Side-chain choices in a minibinder for a GFA family protein

A tryptophan in a loop of the target offers a binder its broad, flat ring, amid a surface of asparagines, basic side chains and nonpolar residues. The target is a GFA family protein, or possibly one domain of it, from a Marinimicrobia bacterium. All structures and binding effects described here are computed, not measured.

Target sequence: MEGGCLCGKIRFTSSVEPKSVVNCHCNNCKRSVGAAYITWAVFQKDCISFNITPPTHTAPNRAVRTFCDTCGTSIAYWHPNRESVIDITVGCLDDPEKCPPERNIWTKKRLSWIEDPGDIPDHLIYP

Starting minibinder, 84 residues: DRERRRRFRERLASPEGQELFQQFAREYGAENRNEELNLFFNFIEDIAEDEGVELDYDELERVFKASPSVEEALRAYIRYLARQ

This is the structural model for those sequences.
Amino acid sequence: MEGGCLCGKIRFTSSVEPKSVVNCHCNNCKRSVGAAYITWAVFQKDCISFNITPPTHTAPNRAVRTFCDTCGTSIAYWHPNRESVIDITVGCLDDPEKCPPERNIWTKKRLSWIEDPGDIPDHLIYP
Amino acid sequence: DRERRRRFRERLASPEGQELFQQFAREYGAENRNEELNLFFNFIEDIAEDEGVELDYDELERVFKASPSVEEALRAYIRYLARQ
């Protein structure tokens, strides 16, 4: 799989398919991306290769988020407590249609006007 | 701010807070200590966010690591907050 930011400066490849794809409704994801929720494709971290090292922001809870400093695209998320995986925004994939979400997580934070198609499981928090 | 921190502590210690923690634990399904630490962080963060309280994650981790289980860590953290 391949993808990148809006302006094309940052590109990545994956040698494998994602382990899972989830809609996250938590407030940190919504605020960091500026979206009503975000769909993450979860990959094995050592299978992701970037053309250049993206800029990062490390939050107080130690979560690390990557973005393009030229176009602002939110690209990836990881946490030291989940070292084996990296979460990629599905909007950054060249073919996001290959990555339909399997479940909704943090639905206790879901905005009331978000319509759920009803086919995938809701989880109040995680997994 | 003193009122926010008081409500935060009271919610964590309440029967409702304890029930919410059990919901977190069931859905999370932690299988190792790193996942338990994530569970601990995520539960405490949820209550702190609702009450507008900022967290010290070094304190949270110290309490967690000094406890033999996430359940004991939660009890220890509530006791810690009571002493503040």

The binder meets the target through helices 2, 3 and 4. Each trial makes substitutions in the incumbent, the best binder so far, and is compared with it.

Trial 1 makes p.Tyr28Phe in helix 2, with p.Asn38Tyr and p.Asn42Met in helix 3. The old residues respectively lie against target Tyr126, hydrogen-bond to target Asn81 and rest on target Trp106. Once these substitutions are made, the predicted interaction is greatly strengthened, and all three are carried forward. Phe28 and Met42 keep the same partners, while Tyr38 hydrogen-bonds to target Tyr77 and nestles against His79, Asn81 and Arg82. A ring with a polar tip plausibly suits this polar patch, though the credit cannot be divided.

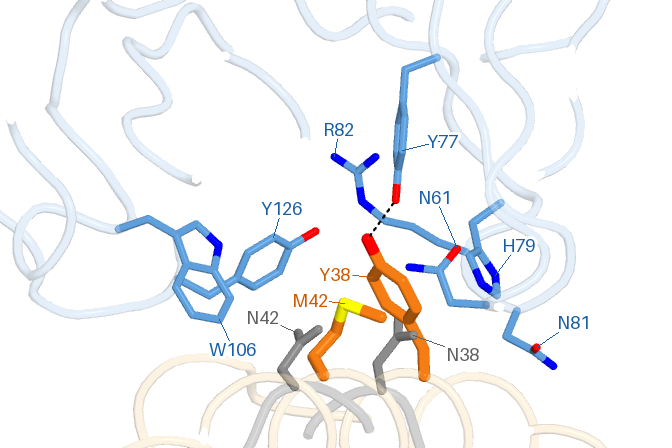
p.Asn38Tyr and p.Asn42Met near target Tyr77, His79 and Trp106, with old side chains gray, new ones orange and target residues blue. These views use one predicted model apiece and draw its polar contacts as dashes; some don't hold up in repeat predictions, and the text doesn't count them.

Trial 2 combines p.Leu37Phe, p.Asp50Asn and p.Glu61Gln. Leu37 touches target Asn81, Asp50 forms salt bridges with target Lys108 and Lys109, and Glu61, in helix 4, pairs with target Arg62. The set probably impairs binding severely. No reliable complex is modelled, perhaps because neutral amides cannot replace acids opposite positive charges.

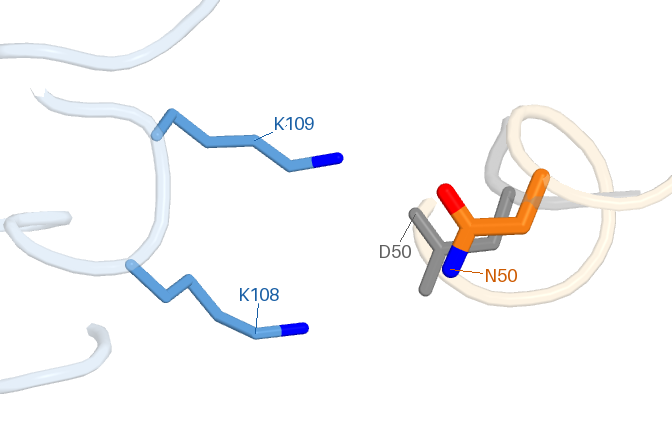
p.Asp50Asn beside target Lys108 and Lys109.

Trial 3 introduces p.Asn34Gln, p.Tyr57Val and p.Glu61Leu. Asn34 hydrogen-bonds to target Asn81 and the Pro80 backbone, Tyr57 covers target Pro60 and Asn61, and Glu61 pairs with target Arg62. The result is likely a far poorer binder than the incumbent. Its placement is uncertain, and the loss of a ring and an acid from helix 4 is one possible cause.

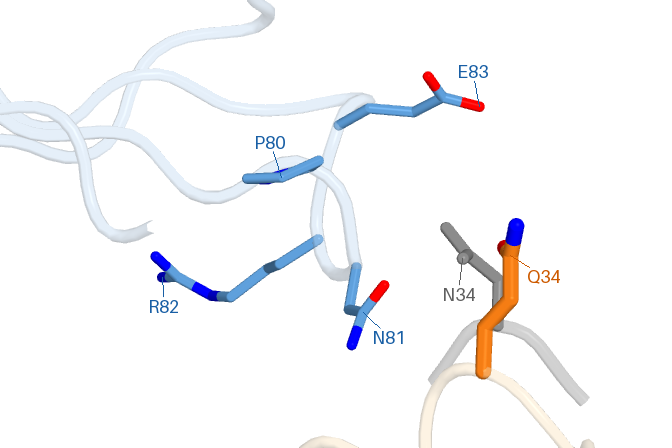
p.Asn34Gln beside target Pro80 and Asn81.

Trial 4 applies p.Phe28Arg and p.Leu37Asn to residues resting on target Tyr126 and Asn81, respectively. Weaker binding is computed. Arg28 only grazes target Pro127 and Asn37 only grazes target Asn81, while binder Phe24 leaves target Trp106 and Ile125. Polar replacements appear to loosen the nonpolar packing.

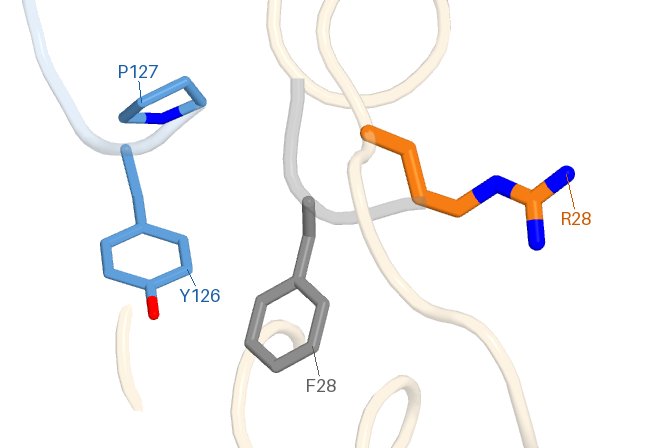
p.Phe28Arg near target Tyr126 and Pro127.

Trial 5 makes p.Asn34Ser, p.Glu49Lys and p.Glu61Asp. Asn34 bonds to target Pro80 and Asn81, Glu49 to target Asn27 and Lys109, and Glu61 to target Arg62. In the model, the combination seems inconsequential for binding, and the incumbent stays. Ser34 still hydrogen-bonds to target Asn81, and Asp61 keeps the salt bridge. Lys49 trades its old partners for a hydrogen bond to target Asn28. Gains and losses may cancel.

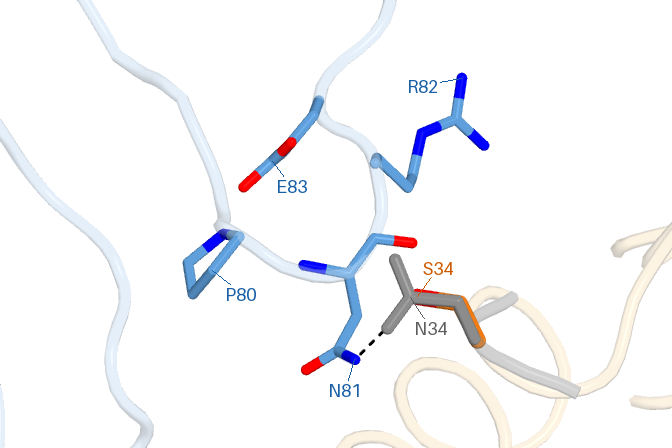
p.Asn34Ser beside target Pro80 and Asn81.

Trial 6 pairs p.Tyr57Gln with p.Glu61Asp, changing the ring on target Pro60 and Asn61 and the acid at target Arg62. With both in place, the predicted interaction is badly undermined. The new residues keep those partners, although binder Phe41 slips off target Arg62. Because Asp61 is tolerated in trial 5, suspicion falls on Gln57, which lacks a flat ring to lay against proline.

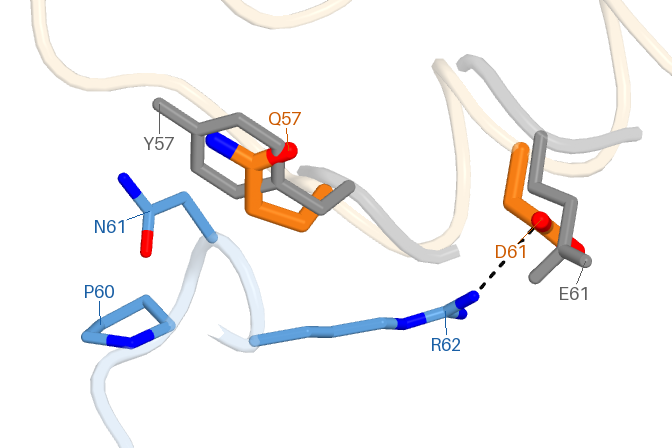
p.Tyr57Gln and p.Glu61Asp opposite target Pro60, Asn61 and Arg62.

Trial 7 brings together p.Gln23Ile, p.Phe28Tyr and p.Leu37Tyr, at residues touching target Leu124, Tyr126 and Asn81, respectively. These probably impair binding greatly. Both tyrosines keep their partners, but Ile23 merely brushes target Ile125. Binder Phe41 shifts off target Arg62 and binder Glu45 loses a hydrogen bond to target Asn28, suggesting that helix 3 sits less well.

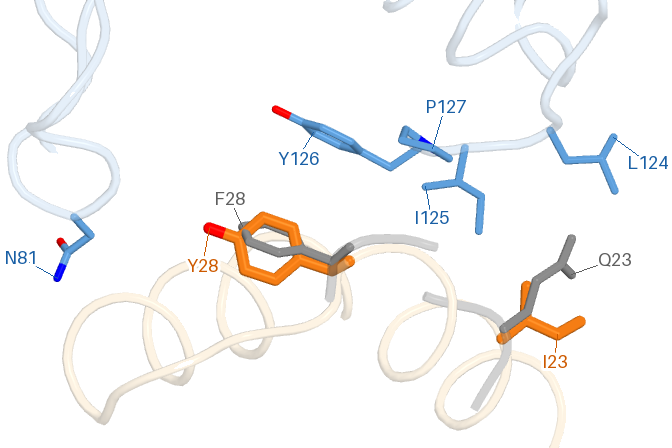
p.Phe28Tyr and p.Gln23Ile near target Leu124, Ile125 and Tyr126.

Trial 8 makes p.Glu27Ser and p.Asn34Ser. Glu27 hydrogen-bonds to the backbone of target Tyr126, and Asn34 to target Pro80 and Asn81. This is likely a better binder, and it becomes the incumbent. Ser27 keeps the backbone bond and also packs against target Tyr126, while Ser34 retains a bond to target Asn81. Small hydroxyl side chains may allow a closer fit.

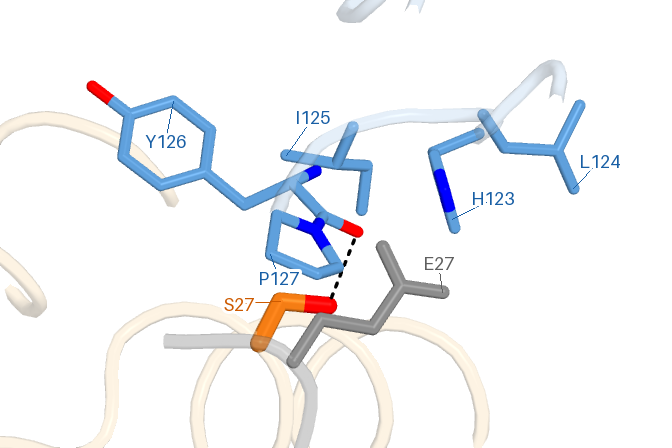
p.Glu27Ser beside target Ile125, Tyr126 and Pro127.

Trial 9 tests p.Ser34Thr and p.Leu37Asn, where serine hydrogen-bonds to target Asn81 and leucine leans on it. Much weaker binding is computed. Thr34 touches that asparagine without the bond, and Asn37 hardly reaches it. Both grips on this loop loosen, which may explain the decline.

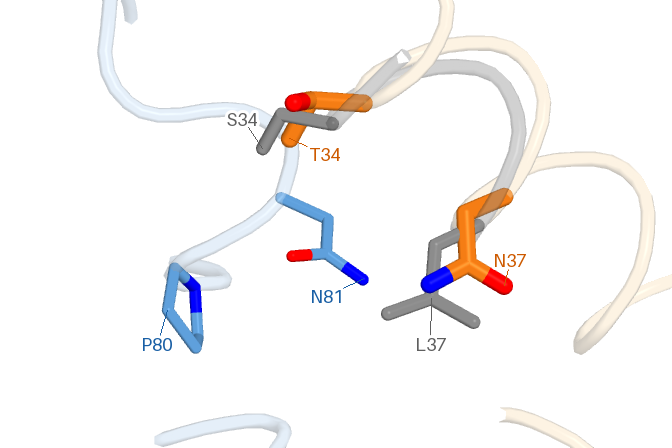
p.Ser34Thr and p.Leu37Asn beside target Pro80 and Asn81.

Trial 10 combines p.Phe24Trp, p.Phe28Leu and p.Asp58Tyr. Phe24 lies on target Trp106 and Ile125, Phe28 lies on target Tyr126, and Asp58 pairs with target Arg62. The combination seems strongly unfavorable to predicted binding. Trp24 keeps only target Ile125, and neither Leu28 nor Tyr58 finds a lasting partner. Lost ring packing and the lost salt bridge probably both matter.

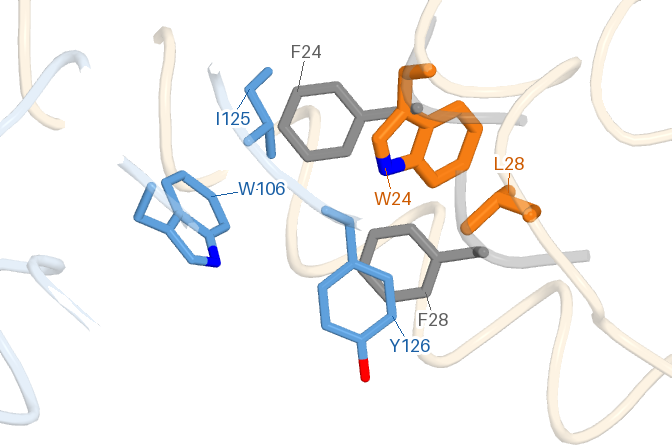
p.Phe24Trp and p.Phe28Leu near target Trp106, Ile125 and Tyr126.

Trial 11 makes p.Gln23Leu, p.Phe24His, p.Leu39Val and p.Tyr57Phe. Gln23 skims target Leu124 and Ile125, Phe24 meets target Trp106 and Ile125, Leu39 has no steady partner, and Tyr57 covers target Pro60 and Asn61. Once all four are made, the modelled interaction is strengthened, and they are carried forward. Leu23 settles onto both aliphatic residues, a plausible hydrophobic gain. His24 and Phe57 preserve the ring contacts, and Val39 stays clear of the target. Binder Phe28 adds target Arg82, while binder Ser27 loses its backbone bond.

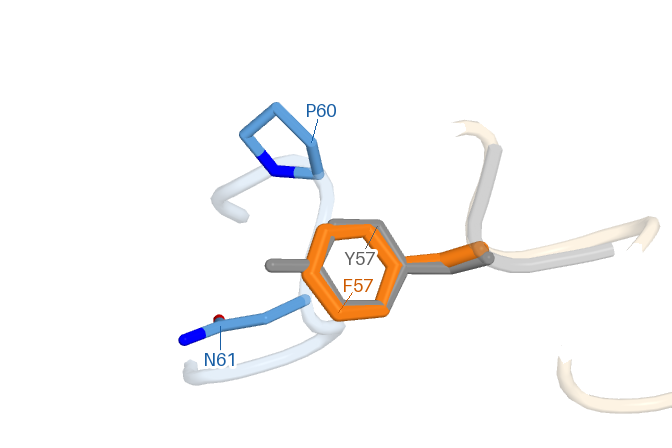
p.Tyr57Phe opposite target Pro60 and Asn61.

Trial 12 introduces p.Glu35Val, p.Phe41Leu and p.Glu49Arg in helix 3. Glu35 grazes target Asn81, Phe41 presses on target Asn61 and Arg62, and Glu49 bonds to target Asn27 and Lys109. The set probably impairs binding severely. Val35 remains peripheral, Leu41 makes only glancing contact, and Arg49 switches to target Asn28. Since trial 5 tolerates a similar charge reversal, the missing ring is the likelier cause.

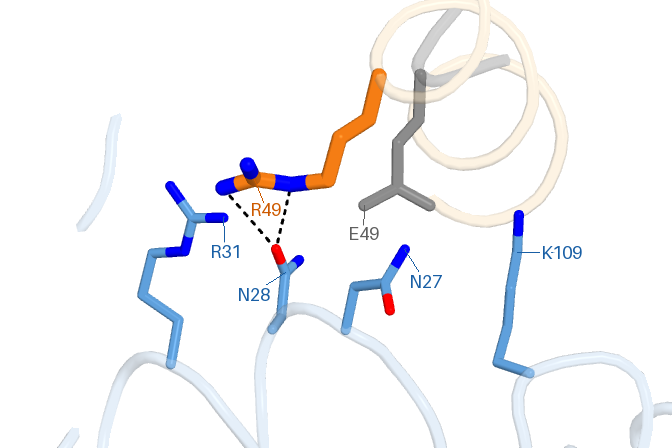
p.Glu49Arg near target Asn27, Asn28 and Lys109.

Trial 13 applies p.Glu35Asp, p.Leu37Met and p.Glu49Asp. The first two old residues graze and pack against target Asn81, respectively, and Glu49 reaches target Asn27 and Lys109. The variant is likely a poorer binder than the incumbent. Asp35 and Met37 behave like their predecessors, but Asp49 loses both partners, apparently because it is one methylene too short.

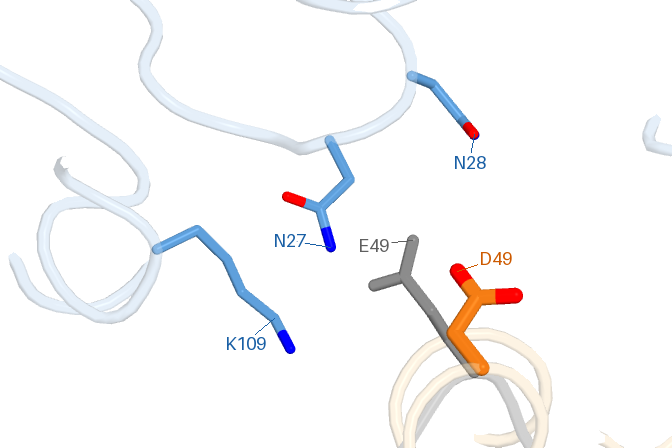
p.Glu49Asp near target Asn27, Asn28 and Lys109.

Trial 14 makes p.Leu23His, p.Phe28Trp, p.Tyr38Asp and p.Glu45Tyr. On the target, Leu23 contacts Leu124 and Ile125, Phe28 contacts Arg82 and Tyr126, Tyr38 bonds to Tyr77, and Glu45 bonds to Asn61. Far weaker binding is computed. No dependable binding geometry emerges, so the blame cannot be assigned.

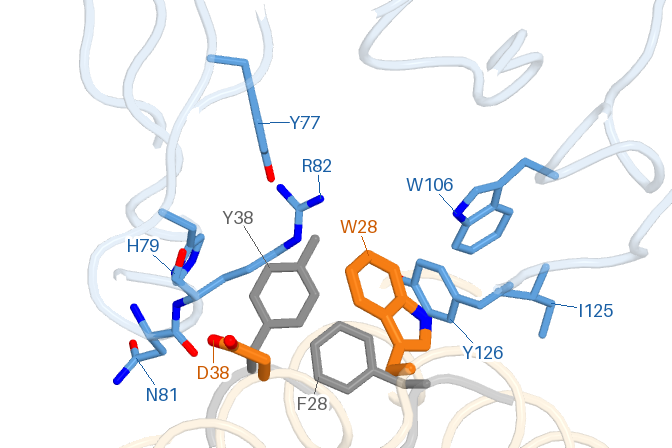
p.Tyr38Asp and p.Phe28Trp, overlaid on the incumbent's pose, near target Tyr77, Arg82 and Tyr126.

Trial 15 pairs p.Phe41His with p.Asp58Ser. Phe41 rests on target Asn61 and Arg62, and Asp58 forms a salt bridge with that arginine. The pair seems highly unfavorable to binding in the model. His41 retains only target Asn61, and Ser58 has no steady contact. The arginine apparently needs its nonpolar cover, its countercharge, or both.

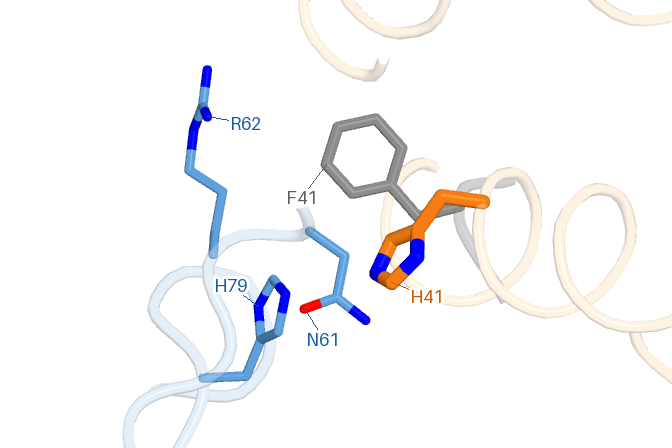
p.Phe41His beside target Asn61, Arg62 and His79.

Trial 16 combines p.Ser34Asn, p.Leu37Val, p.Glu45Ser and p.Asp46Gln. Ser34 and Leu37 hold target Asn81, Glu45 bonds to target Asn61, and Asp46 touches target Trp106 and pairs with Lys108. With these substitutions, the predicted interaction is severely undermined. The binder finds no convincing position, possibly because helix 3 gives up reach and negative charge together.

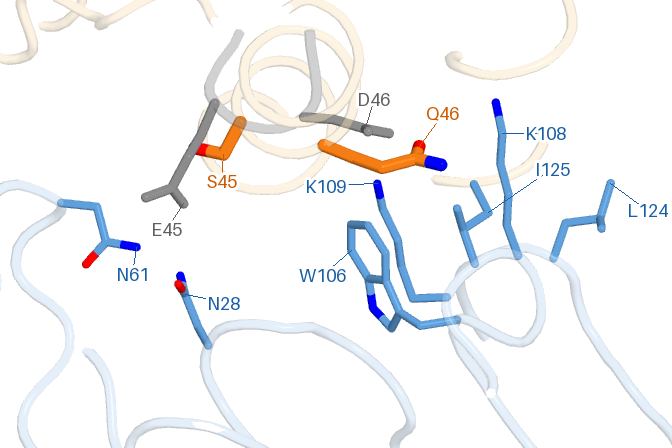
p.Asp46Gln and p.Glu45Ser near target Asn61, Trp106 and Lys108.

Trial 17 tests p.His24Phe, p.Ser34Asn, p.Tyr38Asp and p.Met42Gly. On the target, His24 meets Trp106 and Ile125, Ser34 bonds to Asn81, Tyr38 spans Tyr77, His79, Asn81 and Arg82, and Met42 now touches Asn61. These probably impair binding greatly. Phe24 keeps its partners, but Asn34 scarcely touches the target and Gly42 loses contact. Asp38 bonds to target Asn81 and Arg82 while abandoning Tyr77 and His79. The new salt bridge seems not to repay the lost packing, and glycine may also destabilize the helix.

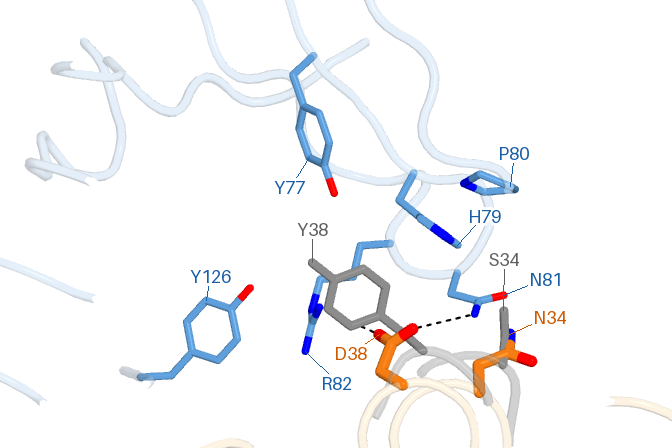
p.Tyr38Asp and p.Ser34Asn near target Tyr77, His79, Asn81 and Arg82.

Trial 18 makes p.Ser27Leu and p.Glu35Gln, where serine lies against target Tyr126 and glutamate grazes target Asn81. This is likely a far poorer binder than the incumbent. Gln35 stays peripheral, while Leu27 spreads across target Ile125, Tyr126 and Pro127. However, binder Leu23 leaves target Leu124, and binder Tyr38 loses its bond to target Tyr77. The added bulk may push the binder out of place.

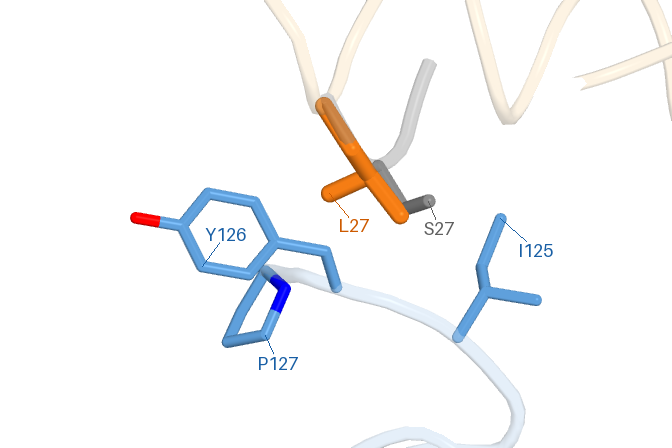
p.Ser27Leu beside target Ile125, Tyr126 and Pro127.

The best design overall is that of trial 11, which also carries the substitutions of trials 1 and 8. Its interface is modelled with confidence, and it is predicted to bind far better than the starting binder.

Final sequence: DRERRRRFRERLASPEGQELFQLHARSFGAENRSEELYVFFMFIEDIAEDEGVELDFDELERVFKASPSVEEALRAYIRYLARQ

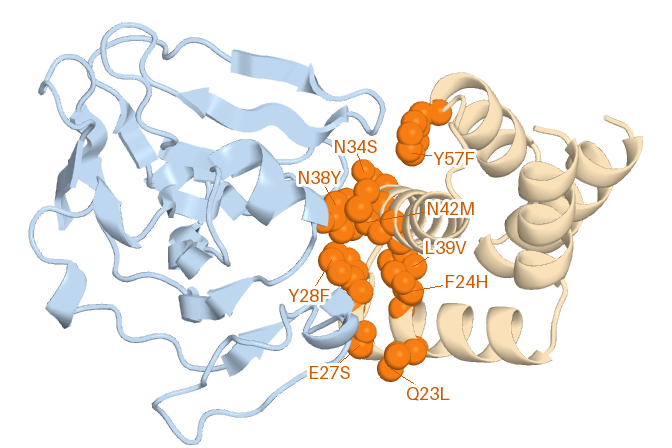
The final complex, with the target pale blue, the binder pale orange and side chains that differ from the start as orange spheres.

The predictions favor a binder that packs closely along the target's loops and sets acids against its basic residues, though every trial changes several positions at once. In helix 2, they favor leucine at 23 against target Leu124 and Ile125, histidine or phenylalanine at 24 against target Trp106, a small serine at 27, and phenylalanine at 28 against target Tyr126.

In helix 3, Ser34 and Leu37 hold target Asn81, and Tyr38 packs beside them while bonding to target Tyr77. Phe41, Met42 and Glu45 gather around target Asn61, and acids at 46, 49 and 50 face target Lys108 and Lys109. In helix 4, the predictions favor an aromatic ring at 57 over target Pro60, with acids at 58 and 61 for target Arg62.

They disfavor sets of substitutions that remove the rings at 28, 38, 41 or 57, add bulk at 24 or 27, put asparagine at 37, shorten Glu49 to aspartate, or neutralize the acids around target Arg62.